# Designing a helical minibinder against a Rotaria TIR domain

A tyrosine on one of the target's helices stands out at this site, offering a hydrogen-bonding hydroxyl beside a stretch of leucines, isoleucines and valines. The target is a TIR domain-containing protein from Rotaria, possibly just one domain of it, and the binder is a 70-residue helical miniprotein.

Target sequence: MLQQQQQKHVMLSYEWQVQKLVLSIYDYLVEKQVPVWMDIKAGIPSDNLYEGIAEAVENSSCFVCFMTPDYQESDFCKQELQYAKQCNIPIIPLKLEENWSPTSWLGNEL

Starting binder: NNEALLRKSLRTQSNWWYKAREQGDEGEAKVAREILKVIIFILKLYYGDDYEDVIEELEELLEEMEEEEQ

Backbone model:
Amino acid sequence: MLQQQQQKHVMLSYEWQVQKLVLSIYDYLVEKQVPVWMDIKAGIPSDNLYEGIAEAVENSSCFVCFMTPDYQESDFCKQELQYAKQCNIPIIPLKLEENWSPTSWLGNEL
Amino acid sequence: NNEALLRKSLRTQSNWWYKAREQGDEGEAKVAREILKVIIFILKLYYGDDYEDVIEELEELLEEMEEEEQ
């Protein structure tokens, strides 16, 4: 029995206000046949969201975080990124606002 | 500052791609290259002329990746 080994995915981590941009990047990566994960595409039940996110992080080849002030203020995004660090997942920070710099926990993780 | 963040992205992409190439993992190397294209797109969209030099370095890295993968 031969089965293709599933490749780990690129995980897109974002705060909802930039979801439209992130979705366009998701669609591009799908078109290029890059394995990519995005929470609204995963179909995770709302009462299992944390478990679904943890599994997504564990199976990531890299973790792309779309940084905004809202991202920094989100406890949910904070937990995702901190778990990615604990799992030694490479992190690619993409800052989406010219006149803002991450501070606090987010500045320390970069 | 923004330059330090961009320079970290450059090192991360270069290390990821070279490691994949050393391991013979052409699929992972393609992923790294496609993510670099996304990074360049975002930087051009959100960063002004002050970061043109770093963006050009990333574009040069992308060209090197494409040449070596031929």

The binder's second helix lies across target helix residues L21, I25, Y28 and L29 and strand residues V10, I92 and L94. Its first helix meets target C62, I92, P93, K95 and L110. All structures and binding outcomes here are computational estimates, and none has been measured. Each round changes the binder and is compared with the working design, the best version up to that point.

## 1. W16L/G27M

Binder W16, in the first helix, rests against target C62 and I92, while G27, in the second, has no steady partner. The pair of changes outperforms the start in silico and becomes the working design.

L16 meets target P90, M27 grazes target Q7, Q33 and P35, and binder T12 now reaches target I92. Removing the bulky indole may let the first helix settle, and methionine favors a helix more than glycine does, but their contributions cannot be separated.

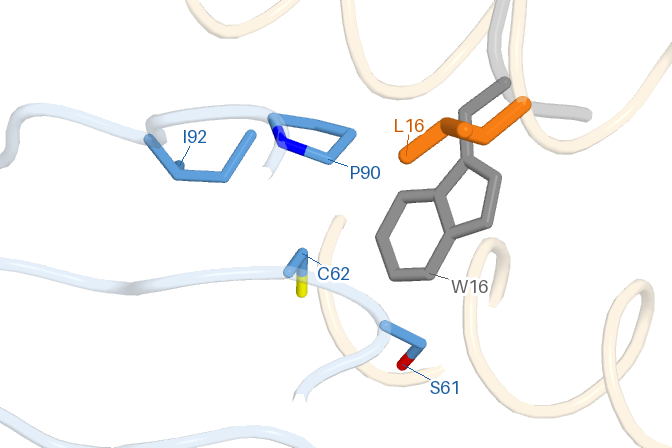
W16L beside target S61, C62, P90 and I92, with the old side chain gray, the new one orange and target residues blue. Throughout, dashed lines are the polar contacts of just the one model drawn; some don't hold up in repeat predictions, and the text doesn't count them.

## 2. E34Q

Binder E34, in the second helix, hydrogen-bonds to target Y28 and lies against K32 and V34. Swapping its carboxylate for an amide is predicted to be severely damaging, and the glutamate stays.

The variant has no reliable bound structure, so contacts cannot explain the loss. Glutamine keeps glutamate's length and can still hydrogen-bond, which leaves the cause uncertain.

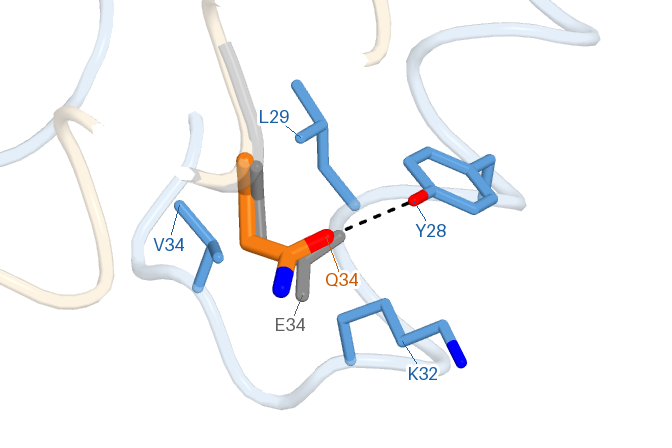
E34Q with target Y28, L29, K32 and V34.

## 3. L16F/E34F

Phenylalanines replace binder L16, which touches target P90, and E34, the partner of target Y28. This variant underperforms badly in silico and is dropped.

Again, no placement can be trusted. F34 cannot hydrogen-bond to the tyrosine and F16 adds bulk, so either or both could be responsible.

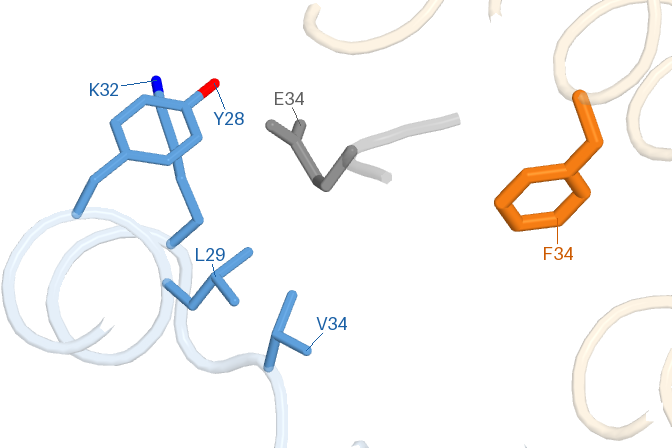
E34F, laid onto the earlier design's pose, with target Y28, L29, K32 and V34.

## 4. I35M/Y47H

In the second helix, binder I35 contacts target V10 and L29, while Y47 hydrogen-bonds to the target K95 backbone and leans on E98. The changes are predicted to be tolerated, with no gain to carry forward.

M35 keeps both partners and adds target I92. H47 preserves the backbone bond but leaves target E98, and binder N2 and S9 lose backbone bonds of their own. Gains and losses may roughly cancel.

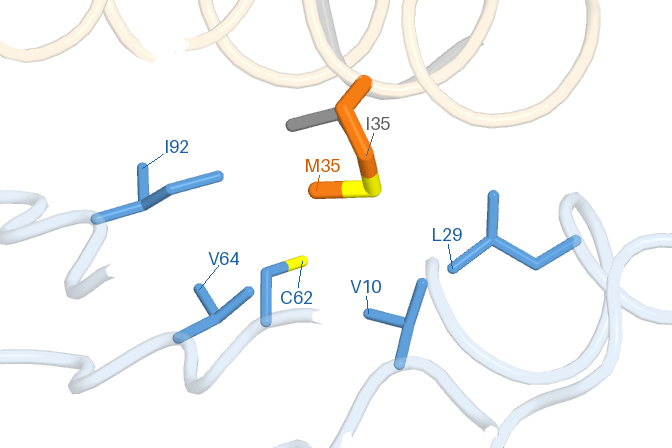
I35M among target V10, L29, C62, V64 and I92.

## 5. E34D

Aspartate shortens binder E34, which touches target Y28, K32 and V34, while keeping its charge. Binding is predicted to weaken sharply, so the change is discarded.

No dependable pose emerges. Negative charge alone seems insufficient, perhaps because the shorter side chain struggles to reach the tyrosine and is less suited to a helix.

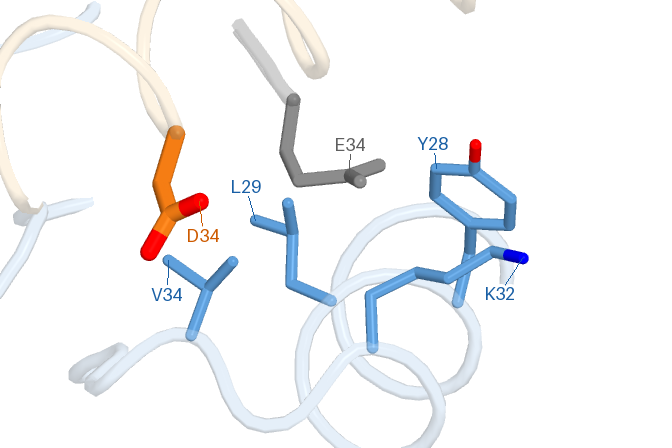
E34D alongside target Y28, L29, K32 and V34.

## 6. T12F

Binder T12, in the first helix, sits against target I92. Phenylalanine here is predicted to be highly damaging and is not kept.

F12 contacts target P90 instead, while binder Q13 loses target I92 and binder L16 loses P90. The ring probably takes too much room and displaces its neighbors from the strand.

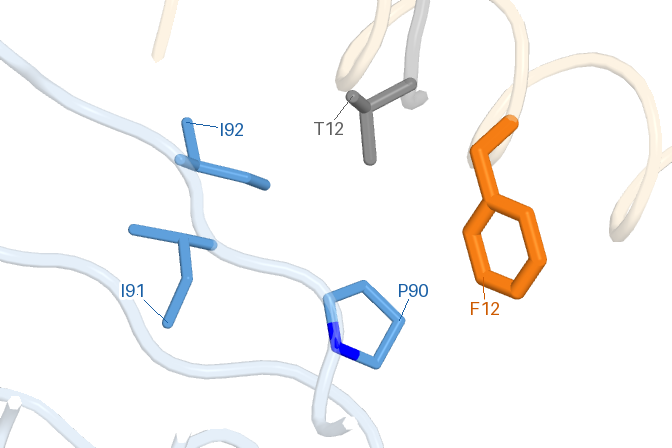
T12F next to target P90, I91 and I92.

## 7. I42M

In the working design, I42 of the second helix touches target L96. The methionine variant underperforms in silico, so isoleucine remains.

M42 reaches target L21, I25 and F66, but binder F41 loses target L21 and binder N2 loses its bond to the target E98 backbone. A long, flexible side chain may fit less well than a compact, branched one, despite finding new partners.

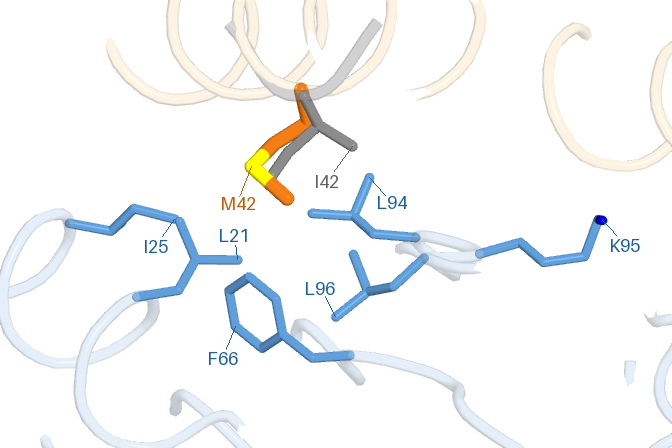
I42M amid target L21, I25, F66, L94, K95 and L96.

## 8. Y46V

Binder Y46, near the end of the second helix, lies on target L21 and L96. Valine is predicted to strengthen binding and joins the working design.

V46 keeps target L96 and adds E97, while binder L45 now meets target L21. The smaller side chain plausibly lets this end of the helix seat more comfortably, with a neighbor covering the vacated leucine.

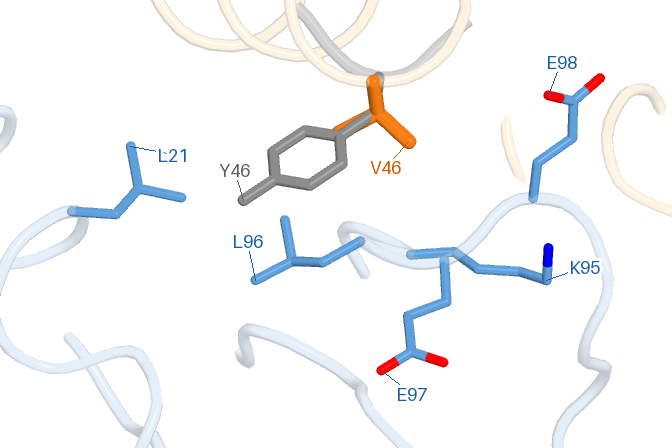
Y46V with target L21, K95, L96, E97 and E98.

## 9. L43N

Binder L43, also in the second helix, has no steady contact with the target. Asparagine is predicted to be advantageous and is carried forward.

N43 only brushes target L94, too little to explain the gain. Elsewhere, binder M27, I39 and I42 gain contact with target P35, I92 and L21, respectively, while binder N2 loses its bonds to target K95 and E98. A small shift favoring the second helix is one possible reason.

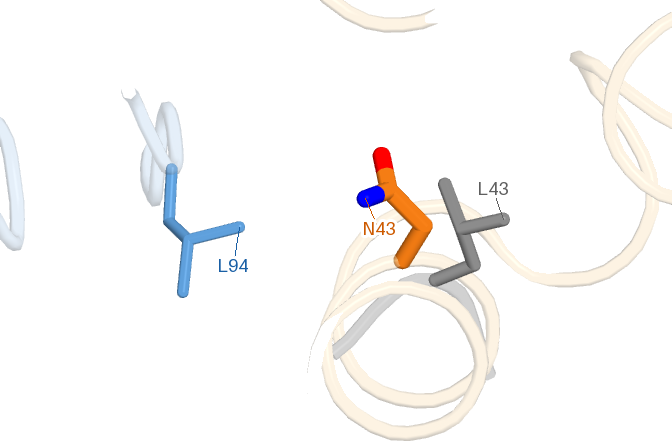
L43N near target L94.

## 10. E34Q

Glutamine returns at binder position 34, now alongside V46 and N43, with E34 still touching target Y28, K32 and V34. This time it is predicted to be tolerated, though not an improvement, and E34 stays.

Q34 keeps all those contacts, including the hydrogen bond, while binder M27 slips off target P35. The charge therefore appears dispensable in this background. The interface may have become more forgiving since round 2, though the contacts do not establish why.

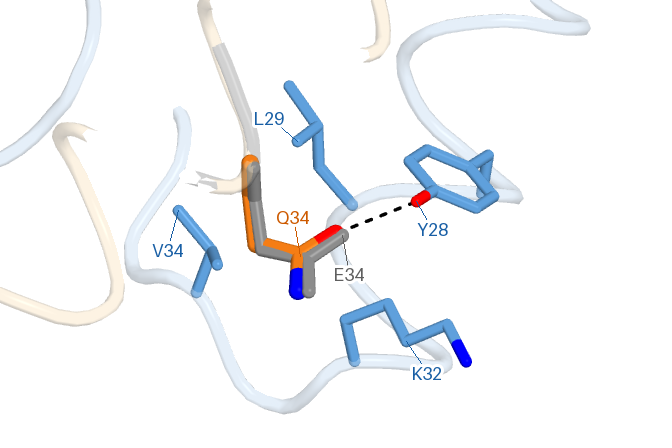
E34Q in the updated binder, with target Y28, L29, K32 and V34.

## 11. E34W/I35M

These changes replace binder E34, bonded to target Y28, and I35, which lies against target V10 and L29. Together they are predicted to weaken binding greatly and are set aside.

W34 touches target Y28, K32 and V34 without the hydrogen bond. M35 keeps target V10 but trades L29 for C62 and V64, and binder V38 loses target Y28. Since M35 was tolerated in round 4, tryptophan is the likelier cause, although neither is tested alone.

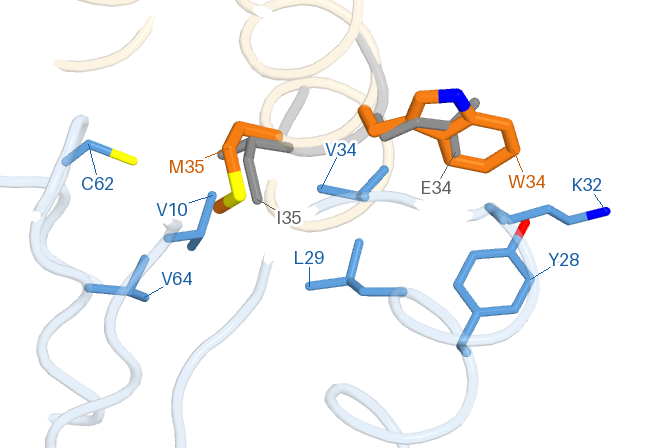
E34W/I35M with target V10, Y28, L29, K32, V34, C62 and V64.

## 12. I39V

Binder I39, midway along the second helix, spans target I92 and L94. Trimming it to valine underperforms in silico, and the working design is unchanged.

V39 touches only L94. Binder I35 picks up target I92 and V64, apparently without making up the loss. Isoleucine's extra carbon seems useful for bridging the strand residues.

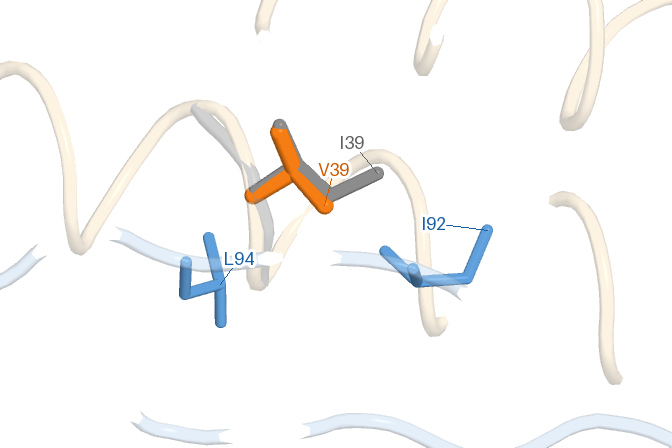
I39V against target I92 and L94.

## 13. I42V

Binder I42 now contacts target L21, I25 and L94. The same trim here leaves predicted binding about level and is not adopted.

V42 retains only L94, and binder F41 loses target I25. Those contacts seem expendable. Taken with round 7, this suggests the position accepts a shorter branched side chain more readily than a longer one.

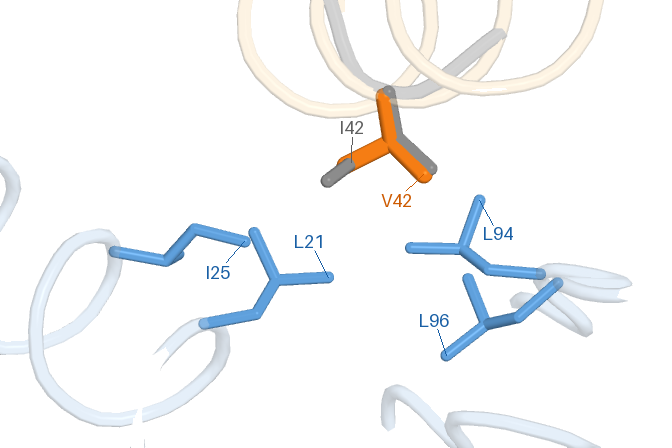
I42V among target L21, I25, L94 and L96.

## 14. I35V

Binder I35 nestles against target V10 and L29. Valine is predicted to be tolerated, but without a gain, isoleucine remains.

V35 keeps target V10 and exchanges L29 for C62. This patch appears to offer alternative nonpolar partners to side chains of different lengths.

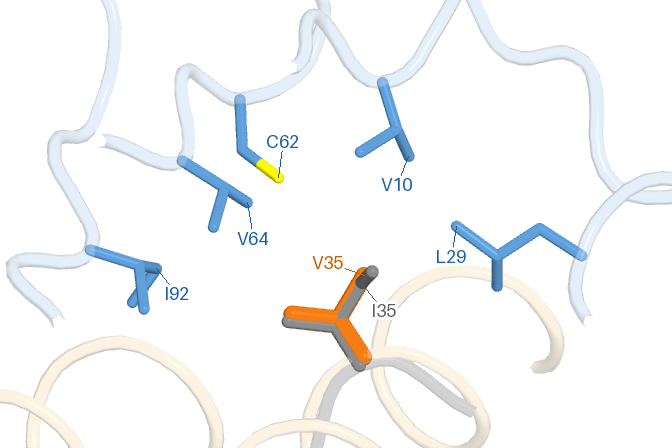
I35V with target V10, L29, C62, V64 and I92.

## 15. K30N

Binder K30, early in the second helix, hydrogen-bonds to the target K32 backbone. Asparagine performs about equally in silico and is not carried forward.

N30 makes the same bond, suggesting that lysine's length and positive charge are unnecessary.

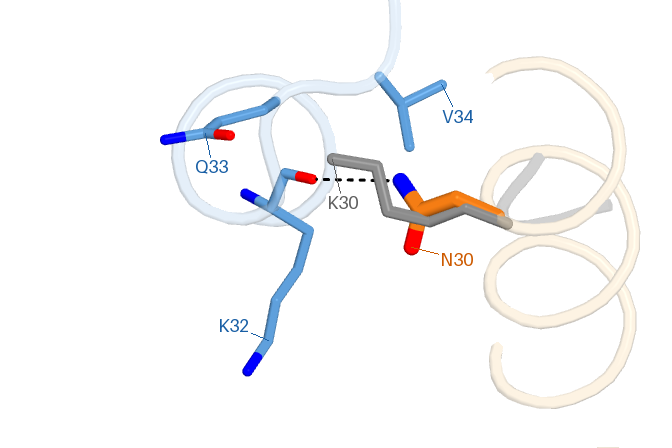
K30N beside target K32, Q33 and V34.

## 16. V38F

Binder V38 fits against I25 and Y28 on the target helix. Phenylalanine is predicted to be damaging, so valine stays.

F38 keeps target I25 and extends to L29, V64 and L94, but leaves Y28. Binder I35 loses target L29, and binder F41 loses target I25. The ring likely crowds a surface that smaller side chains already cover well.

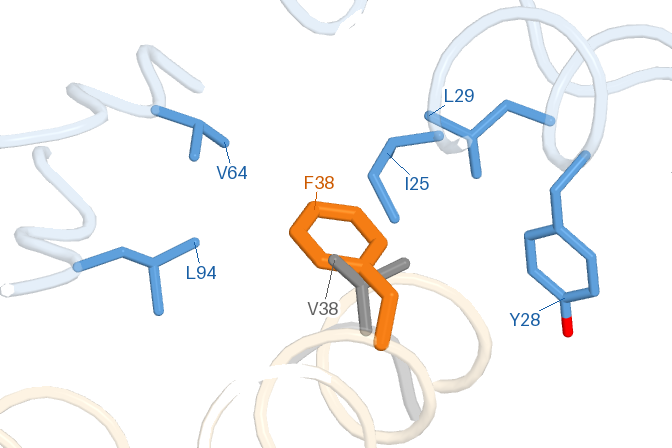
V38F surrounded by target I25, Y28, L29, V64 and L94.

## 17. L5D

Binder L5, early in the first helix, rests on target P93, K95 and L110. The aspartate variant underperforms by a wide margin in silico and is rejected.

D5 makes only glancing contact with K95, and contacts along the second helix rearrange. Despite the nearby lysine, this spot seems to need nonpolar cover that a short, charged side chain cannot supply.

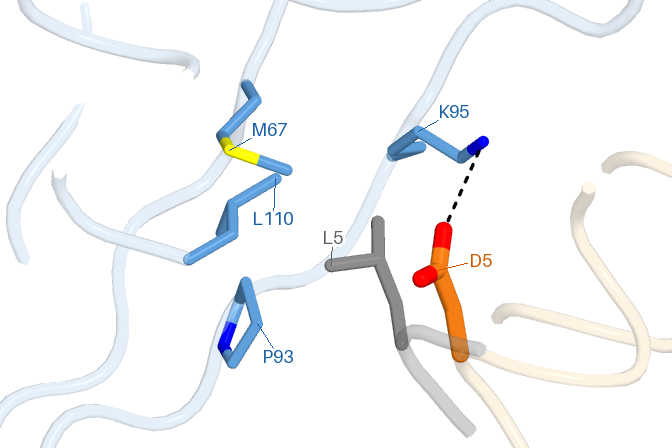
L5D with target M67, P93, K95 and L110.

## 18. K30R

Arginine replaces binder K30, still bonded to the target K32 backbone. Predicted binding is essentially unchanged, and lysine is retained.

R30 gives up the bond and lies against target V34. Either the bond contributes little or the new contact offsets its loss.

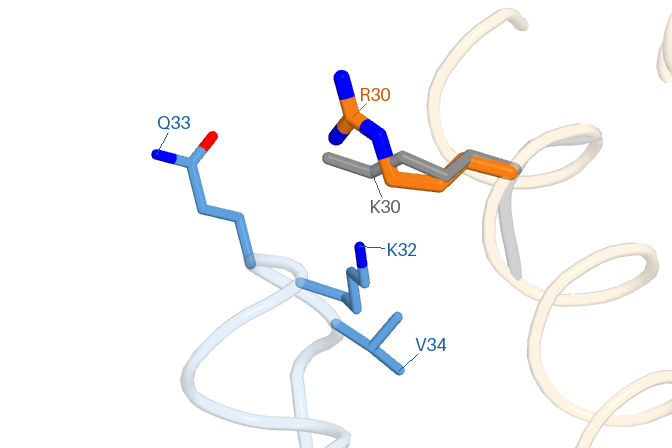
K30R near target K32, Q33 and V34.

## 19. K30E/D50H

Binder K30 bonds to the target K32 backbone, while D50, in the third helix, sits near the like-charged target E98. The double change is predicted to be tolerated without benefit and is not kept.

E30 scarcely meets target K32, while H50 hydrogen-bonds to target E98. Relief of repulsion might balance the lost bond, or both peripheral positions may matter little.

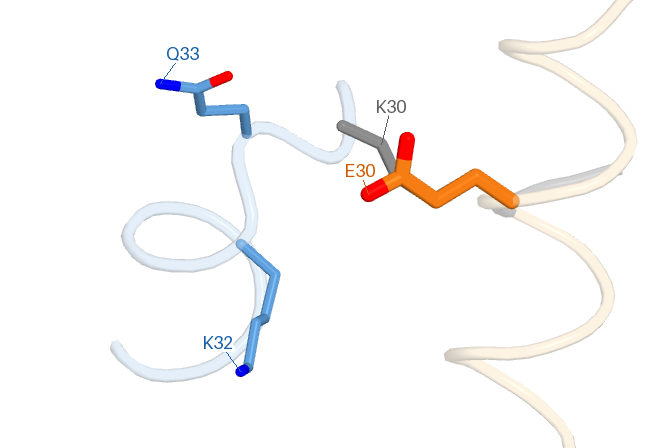
K30E with target K32 and Q33.

## The resulting design

The best design overall carries W16L/G27M/L43N/Y46V. It far outperforms the start in silico, and its interface is predicted with confidence.

Final binder: NNEALLRKSLRTQSNLWYKAREQGDEMEAKVAREILKVIIFINKLVYGDDYEDVIEELEELLEEMEEEEQ

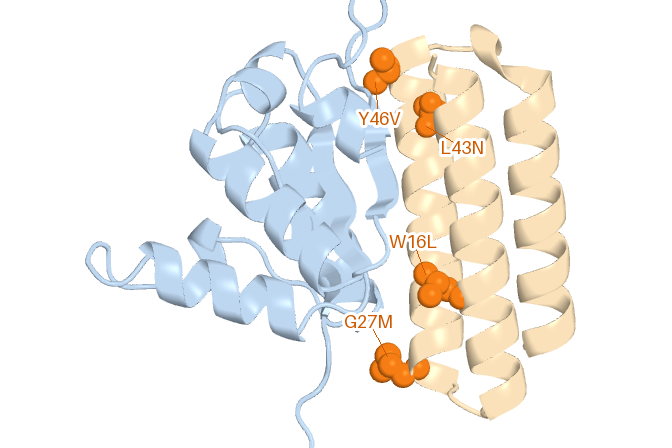
The whole final complex, with the target pale blue, the binder pale orange and side chains that differ from the start as orange spheres.

## What this target wants

The predictions favor a helix presenting compact hydrophobic side chains to the target's nonpolar face. Binder position 39 prefers isoleucine to valine, bridging target I92 and L94. Position 38 suits valine against target I25 and Y28, and position 46 prefers valine to tyrosine beside target L96. Positions 35 and 42 accept isoleucine or valine.

Binder position 34 appears to need a polar side chain long enough to hydrogen-bond to target Y28. Glutamate is the safest choice, as glutamine is tolerated only in the later background. On the first helix, the predictions favor leucine at 5, over target P93, K95 and L110, and the small threonine at 12, beside target I92. L16 and M27 are supported only as a pair, and N43 seems to help indirectly. Binder position 30 is permissive.

The changes to avoid are phenylalanine at binder positions 12 and 38, methionine at 42, and aspartate at 5 or 34. Aromatics at 34 are also suspect, though tested only in combination. On this surface, reaching more target residues does not by itself improve predicted binding, and bulky side chains often cost their neighbors contacts.